The binder covers a patch of Rpo11, a subunit of archaeal DNA-directed RNA polymerase, where strands near the start of the chain lie beside helices.

Target: MQPYIVEKTDDSVTIAFKDANLTLITPLMDALYKDDNVELVRYIDKHPELEDRRLYVKVKSGSPIEAIEKASDAVSEYYSVKE

Starting nanobody: QVQLQESGGGLVQPGGSLRLSCAASGDSISNYNMGWYRQAPGHQRELVAVKDADGRTTYTESVKGRFTISRDNARKMVYLQMNSLKPEDTAVYYCNALRLTFSGGKFRYYDYWGQGTQVTVSS

In silico complex, binder last:
């Protein structure tokens, strides 16, 4: 699964995924939902045959990319991901 | 790692033109979103232009039609052609390289900045 940034504002980011994997994305979204600094998390899968699936994250303060990185660290340590 | 160095700034009259250059060293820039930002004294750093790894461009509204971003991945160069300059364009201009990866279940982002080059448009 390879992420790339589609759009970024001061408080939000939209990430698309080549070869999206919901087994990896679902626990990431759960960690983001639990973060008090995260205002909104939205998974976008309207046209998977035409567009890559997307994750939208909006934060209350600071960097939305850092919030995603923090959430992924928490998930990775819980599952002991080898890579 | 990517190190960035801007050049081409200077003093110019209103209506004039400048071409900023950003020389990258270290890793290839082909997978990075490359951008120009600017900051005037007492203001927040603001986006000017971005050219992403896929070649898409975004400009802030106040520079559309006047500024053009371009990139040469083989030479590791990014450029900002600034035409029809106005006093409001006076700022330090910064080059930026941004990349996001997901490996081993972890997101990592790489966010590199140059030291900036001063552009002054005297009225």
């Amino acid at each position: 699964m390879q992420p790339y940034i589609v759009e970024k504002t001061d408080d939000s980011v939209t990430i698309a995924f080549k070869d999206a994997n919901l087994t990896l994305i679902t626990p990431l979204m759960d960690a983001l939902y639990k973060d008090d600094n995260v205002e909104l998390v939205r998974y976008i899968d309207k046209h998977p045959e035409l567009e890559d699936r997307r994750l939208y994250v909006k934060v209350k303060s600071g960097s939305p990319i850092e919030a995603i990185e923090k959430a992924s660290d928490a998930v990775s340590e819980y599952y002991s991901v080898k890579e | 790692q990517v190190q960035l160095q801007e050049s081409g700034g200077g003093l110019v009259q209103p209506g004039g033109s400048l071409r900023l250059s950003c020389a990258a060293s270290g890793d290839s820039i082909s997978n990075y979103n490359m951008g120009w930002y600017r900051q005037a004294p007492g203001h927040q750093r603001e986006l000017v232009a971005v050219k992403d790894a896929d070649g898409r461009t975004t400009y802030t509204e106040s520079v559309k039609g006047r500024f053009t971003i371009s990139r040469d991945n083989a030479r590791k160069m990014v450029y900002l052609q600034m035409n029809s300059l106005k006093p409001e364009d006076t700022a330090v201009y910064y080059c930026n390289a941004l990349r996001l990866t997901f490996s081993g279940g972890k997101f990592r982002y790489y966010d590199y900045w140059g030291q900036g080059t001063q552009v002054t448009v005297s009225s």

Structures and outcomes here are computed, so each label reflects a model's picture of the interface, with no experiment behind it. Nanobody residues are numbered sequentially, and mutations always refer to the binder. Each variant is built on and compared with the reference, the best design so far. That is initially the starting nanobody, which the model cannot place confidently on the target.

## Variant 1

What does G104L+F107Y do in the CDR3 loop?

Prediction: A weaker binder is expected. The mutations add bulk and a hydroxyl, but neither design has a reliable pose, so contacts cannot explain the drop.

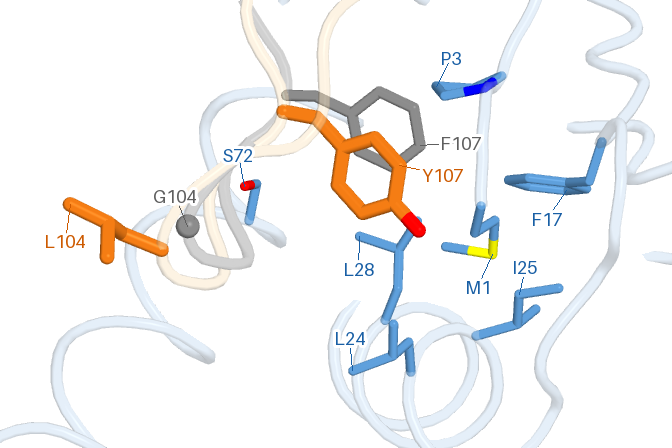
G104L+F107Y near the target's Phe17 and Leu28, with old side chains gray, new ones orange and target residues blue. In every panel, a dashed line is a polar contact in that particular model; a bond that most other predictions lack is treated as absent in the text.

## Variant 2

How does F102N+K106H+F107Y+Y109H fare?

Prediction: Predicted affinity falls. CDR3 trades several large rings for more polar groups, and its placement stays uncertain.

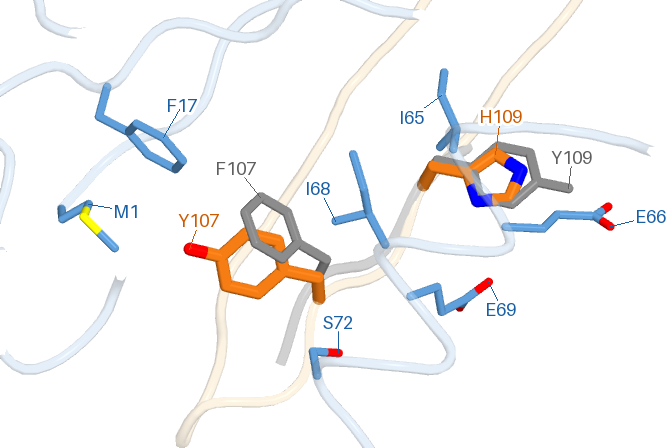
F107Y and Y109H with the target's Phe17, Ile65 and Glu69.

## Variant 3

What about L100F+S103Y+F107I+Y109R?

Prediction: This variant is expected to bind more weakly. Moving aromatic rings earlier in CDR3 and adding a positive charge yields no dependable pose.

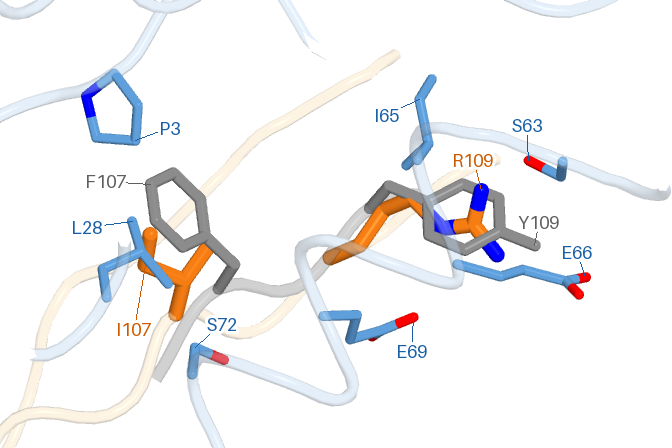
F107I and Y109R with the target's Leu28, Glu66 and Glu69.

## Variant 4

What follows from L98F+F107G?

Prediction: Predicted affinity drops. CDR3 gains a ring at 98 and loses its side chain at 107, with the interface still unresolved.

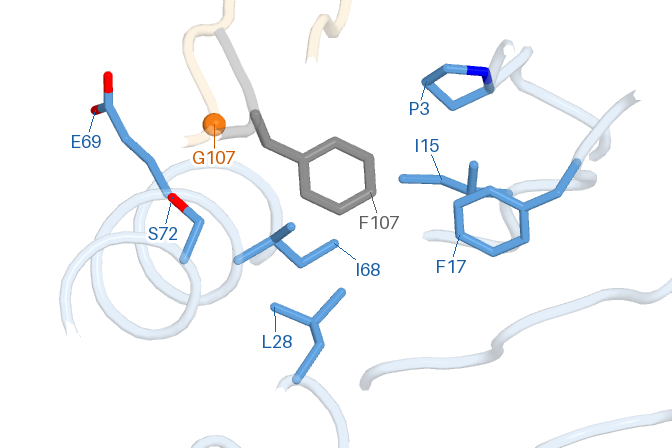
F107G with the target's Pro3, Phe17 and Leu28.

## Variant 5

How does CDR3 take G104W+F107P?

Prediction: The model expects a weaker binder. Replacing glycine and introducing proline both restrict the backbone, though no trustworthy pose shows whether that matters.

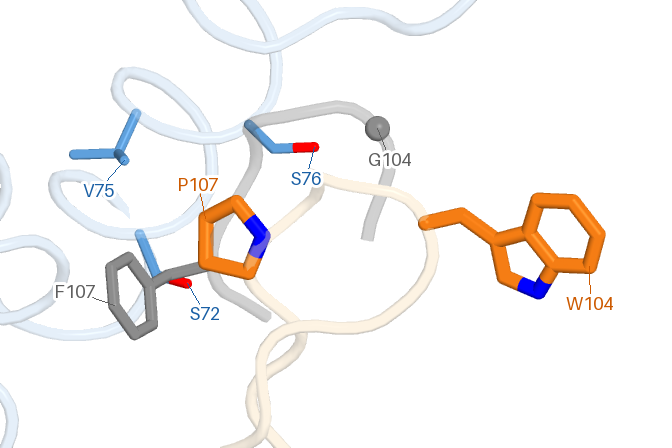
G104W+F107P near the target's Ser72 and Ser76, with the old binder laid onto the new pose.

## Variant 6

What does L98I+S103G+F107W+R108A bring?

Prediction: Predicted affinity declines. CDR3 has a larger ring at 107 and no charge at 108, and its contacts remain unknown.

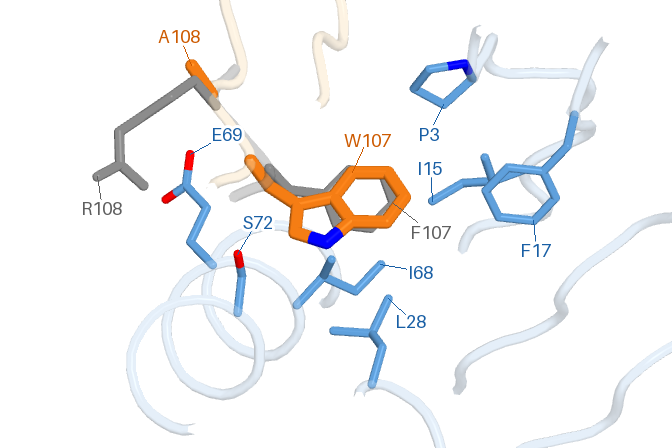
F107W and R108A with the target's Phe17, Leu28 and Glu69.

## Variant 7

What happens with G105T+F107T?

Prediction: Weaker binding is expected. Small, polar threonines replace a flexible glycine and a hydrophobic ring in CDR3, without settling the pose.

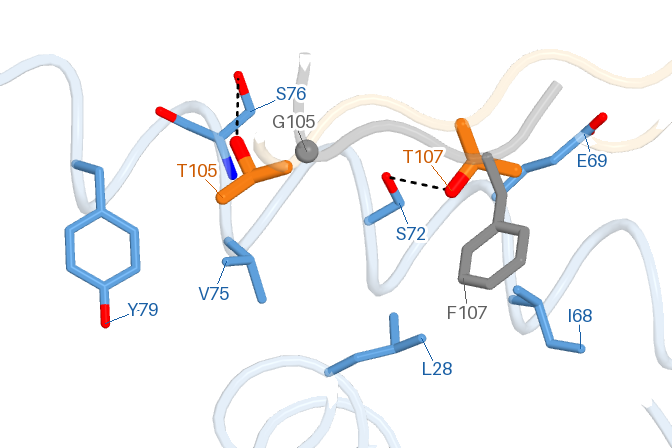
G105T+F107T with the target's Leu28, Ser72 and Ser76.

## Variant 8

How does N33V+G104H+K106S+F107Q compare?

Prediction: Predicted affinity is lower. A valine in CDR1 and polar replacements in CDR3 leave the docking uncertain. Every variant so far replaces the binder's Phe107, but always alongside other mutations.

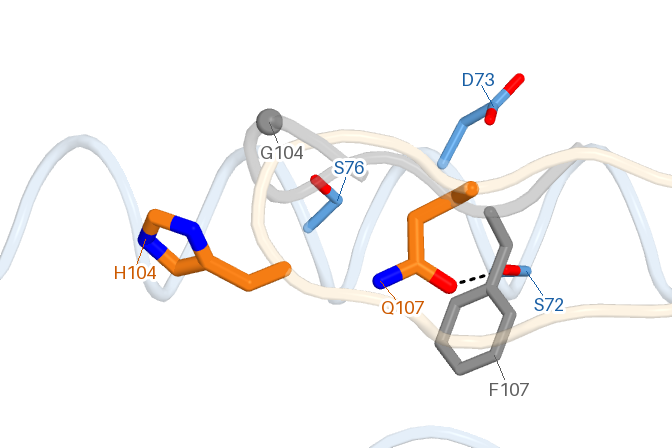
F107Q and G104H near the target's Ser72 and Asp73, with the old binder laid onto the new pose.

## Variant 9

What does L98E+T101I do in CDR3?

Prediction: Predicted affinity rises sharply, and this becomes the reference. A confident pose emerges, with the binder's Glu98 forming a salt bridge to the target's Lys8 and resting against its Ile5. The binder's Ile101 only grazes the target's Pro3.

Charge pairing, which leucine cannot offer, is a plausible explanation, although the mutations are not tested separately. The pose also shows the binder's Phe107 nestled among the target's Pro3, Phe17, Leu28, Ile68, Glu69 and Ser72.

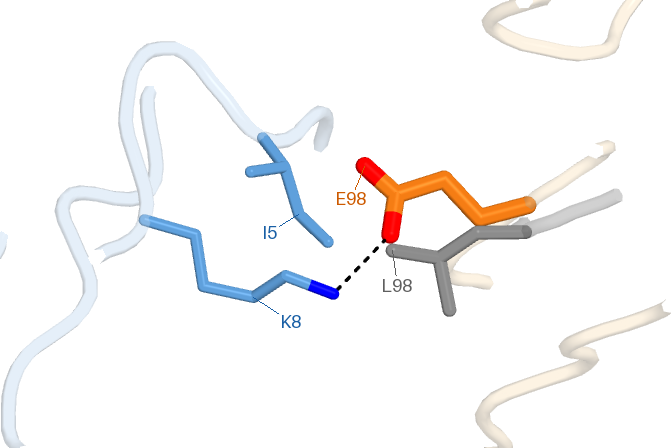
L98E with the target's Ile5 and Lys8.

## Variant 10

What comes of N33Y+F107Y, in CDR1 and CDR3?

Prediction: Predicted affinity is essentially unchanged, so the reference stays. Where the binder's Asn33 brushed the target's Ile5, tyrosine lies along Ile5, Val6 and Lys8 and hydrogen-bonds to the Lys8 backbone.

The binder's Tyr107 occupies the same pocket as phenylalanine but loses the target's Ile68 and Glu69. Other contacts shift too, including loss of the salt bridge from the binder's Asp54 to the target's Lys18. Gains and losses may cancel.

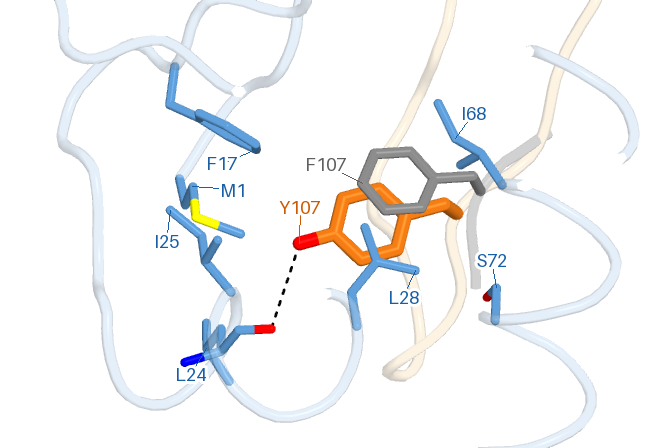
F107Y with the target's Phe17, Leu28 and Ile68.

## Variant 11

How does L100T+F102W+G104R+F107W perform?

Prediction: A much weaker binder is expected, with no reliable pose. In the reference, the binder's Leu100 sits against the target's Pro3, Ile5 and Ile15, and its Phe102 against the target's Met1, Pro3 and Leu24. Threonine offers less hydrophobic surface, while the tryptophans may crowd their sites.

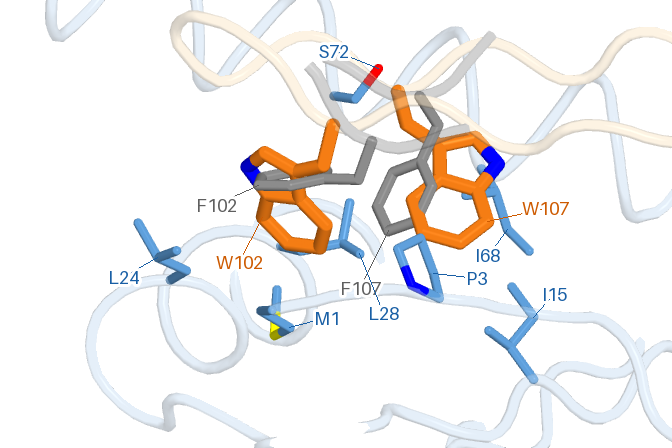
F102W and F107W with the target's Met1, Pro3 and Leu28.

## Variant 12

What about N31D+D52L+E98L+Y109D, spanning all three CDRs?

Prediction: Predicted affinity falls steeply, and the pose becomes uncertain. The binder's Asn31 and Asp52 had no steady contacts, so CDR3 is the likelier cause. Leucine at 98 cannot pair with the target's Lys8, and aspartate replaces a tyrosine that leaned on the target's Ile5 and Ile65.

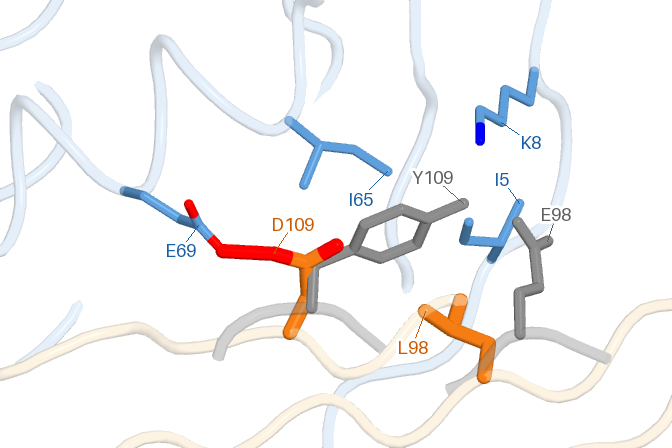
E98L and Y109D with the target's Ile5, Lys8 and Ile65.

## Variant 13

What is the effect of F107V+Y109E?

Prediction: This is expected to be a far weaker binder, and it cannot be placed confidently. Valine probably underfills the pocket at 107, while glutamate at 109 would bring negative charge toward the target's hydrophobic Ile65 and acidic Glu69.

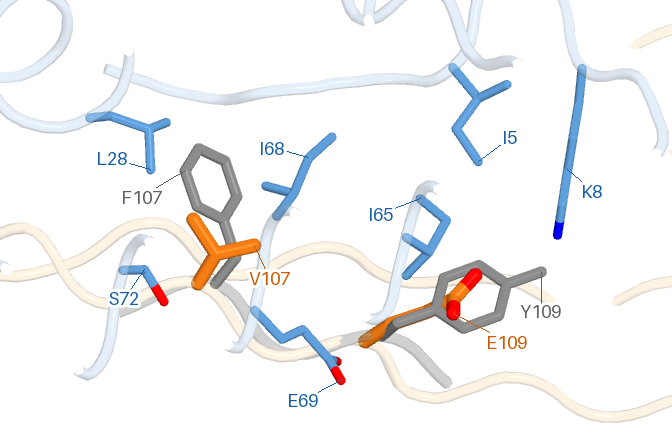
F107V+Y109E with the target's Leu28, Ile65 and Glu69.

## Variant 14

How does F102K+K106D fare?

Prediction: Predicted affinity plunges, and no clear pose survives. Lysine puts a charge where the binder's Phe102 covered a hydrophobic patch. Aspartate replaces a lysine that lay against the target's Ser76, and might be repelled by the target's nearby Asp73.

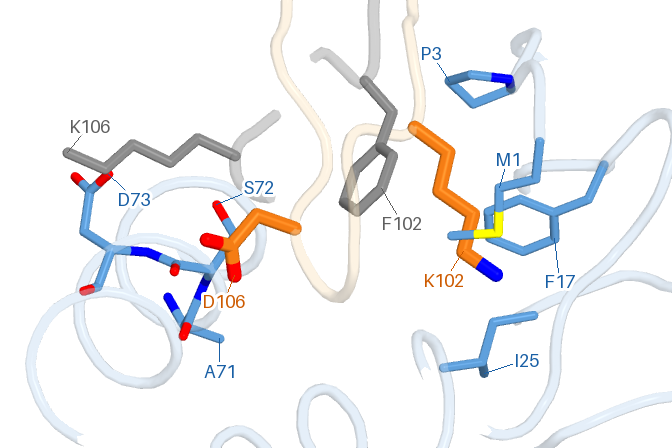
F102K+K106D near the target's Met1, Pro3 and Asp73, with the variant laid onto the reference pose.

## Variant 15

What does F102L+G105P+F107D+R108K do?

Prediction: Much weaker binding is expected, and the pose is lost. Aspartate seems poorly suited to the largely hydrophobic pocket at 107. The variant also stiffens CDR3 and replaces the binder's Arg108, which paired with the target's Asp73, so the blame cannot be assigned.

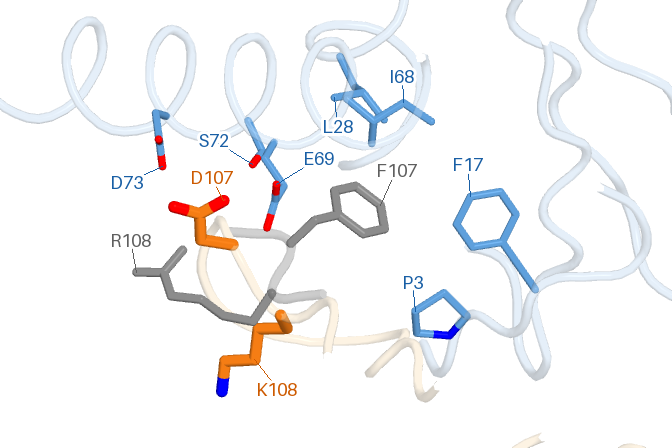
F107D and R108K near the target's Phe17, Leu28 and Asp73, with the variant laid onto the reference pose.

## Variant 16

What happens with D54E+F102L+F107Y+Y109L?

Prediction: Predicted affinity falls, though the pose holds. In CDR2, the binder's Glu54 preserves the salt bridge to the target's Lys18. Leucine at 102 keeps the target's Pro3 but loses Met1 and Leu24, tyrosine at 107 loses Glu69, and leucine at 109 gives up Ile5 and Lys8. Thinner packing across CDR3 may account for the decline.

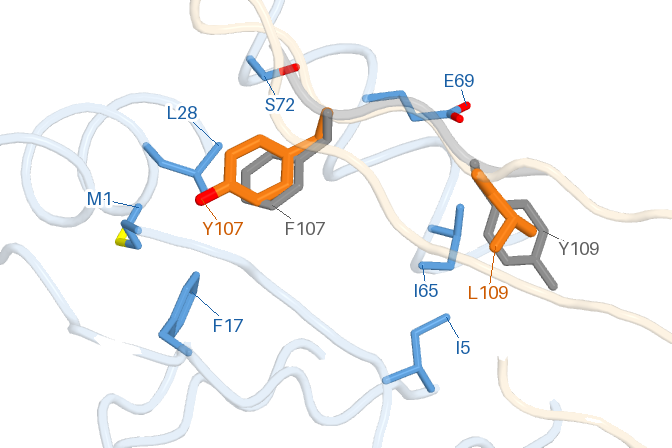
F107Y and Y109L with the target's Phe17, Leu28 and Ile65.

## Variant 17

How does N33D+D52F+D54S+Y109M compare?

Prediction: It is expected to be a much stronger binder and becomes the reference. In CDR2, where aspartate made no steady contact, the binder's Phe52 lies along the target's Ile5, Val6, Glu7 and Lys8. The framework residues Tyr37 and Leu47 also gain contacts with the target's Lys8.

The binder's Asp33 only skims the target's Ile5, as asparagine did, and serine at 54 gives up the salt bridge to the target's Lys18. Methionine at 109 keeps the target's Ile65 and a backbone hydrogen bond to Glu69, but loses Ile5 and Lys8. Broader coverage of the strand probably outweighs these losses, though no mutation is isolated.

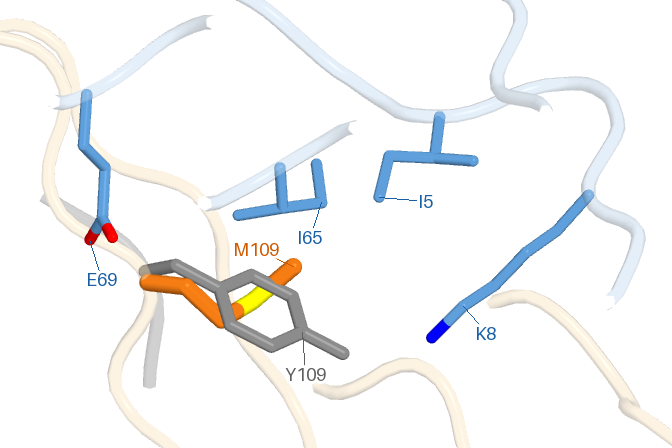
Y109M with the target's Ile5, Lys8, Ile65 and Glu69.

## Variant 18

What follows from R56S+F107D?

Prediction: Predicted affinity drops sharply, leaving no dependable pose. The binder's Arg56, in CDR2, formed a salt bridge with the target's Glu7 and a hydrogen bond to its Val6 backbone. Serine lacks that charge and reach, and aspartate removes the ring at 107. Either could be costly.

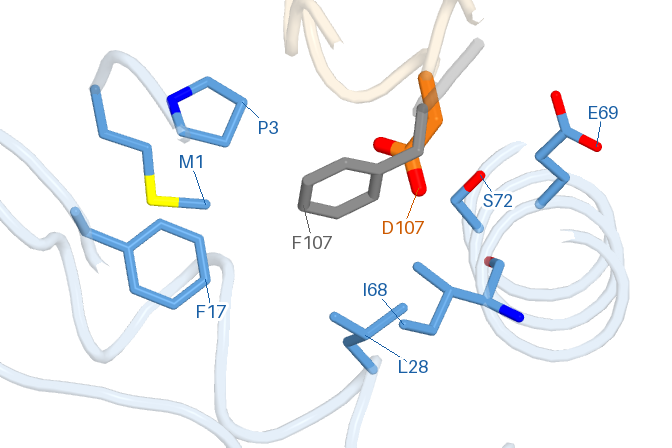
F107D near the target's Phe17, Leu28 and Ile68, with the variant laid onto the reference pose.

## Variant 19

What does T58N+F102I+R108T+M109F bring?

Prediction: A far weaker binder is expected. In CDR2, position 58 switches its hydrogen bond from the target's Glu7 to the Lys8 backbone. Isoleucine at 102 trades the target's Leu24 for Phe17, and phenylalanine at 109 adds packing against the target's Glu69.

Threonine at 108 loses the salt bridge to the target's Asp73, which the binder's Lys106 takes over. Packing also thins at binder positions 52, 100 and 107. These shifts suggest a poorer fit but do not fully explain so large a fall.

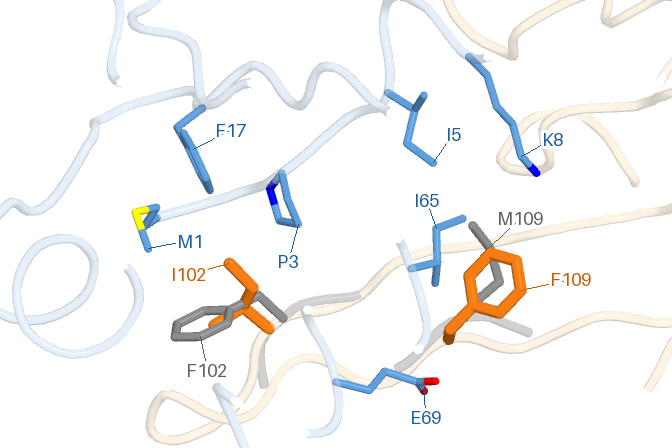
F102I and M109F with the target's Pro3, Phe17 and Ile65.

## What this target wants

The best design overall is variant 17, carrying N33D+D52F+D54S+L98E+T101I+Y109M. It has a confident interface and far higher predicted affinity than the start.

Final nanobody: QVQLQESGGGLVQPGGSLRLSCAASGDSISNYDMGWYRQAPGHQRELVAVKFASGRTTYTESVKGRFTISRDNARKMVYLQMNSLKPEDTAVYYCNAERLIFSGGKFRMYDYWGQGTQVTVSS

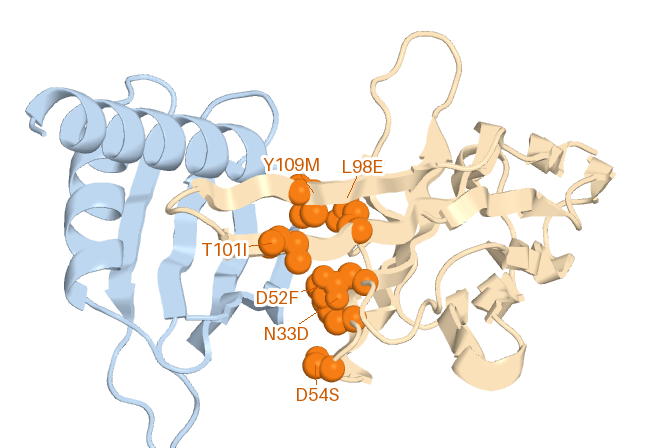
The final complex, with the target pale blue, the binder pale orange and side chains that differ from the start as orange spheres.

The predictions favor a hydrophobic CDR3 core, with the binder's Leu100, Phe102 and Phe107 gathered around the target's Pro3. Position 107 suits phenylalanine, with tyrosine tolerated in one combination. At 109, an uncharged, hydrophobic side chain such as methionine covers the target's Ile65.

Along the target's Ile5 to Lys8 strand, they favor a ring at binder position 52, supported by the binder's Tyr37, Leu47 and Thr58. Complementary charges surround the core: the binder's Glu98, Arg56 and Arg108 pair with the target's Lys8, Glu7 and Asp73, respectively.

Since mutations always come in groups, these preferences are inferences. The predictions argue against small or charged residues at 102 and 107, acids at 109, and breaking those three salt bridges.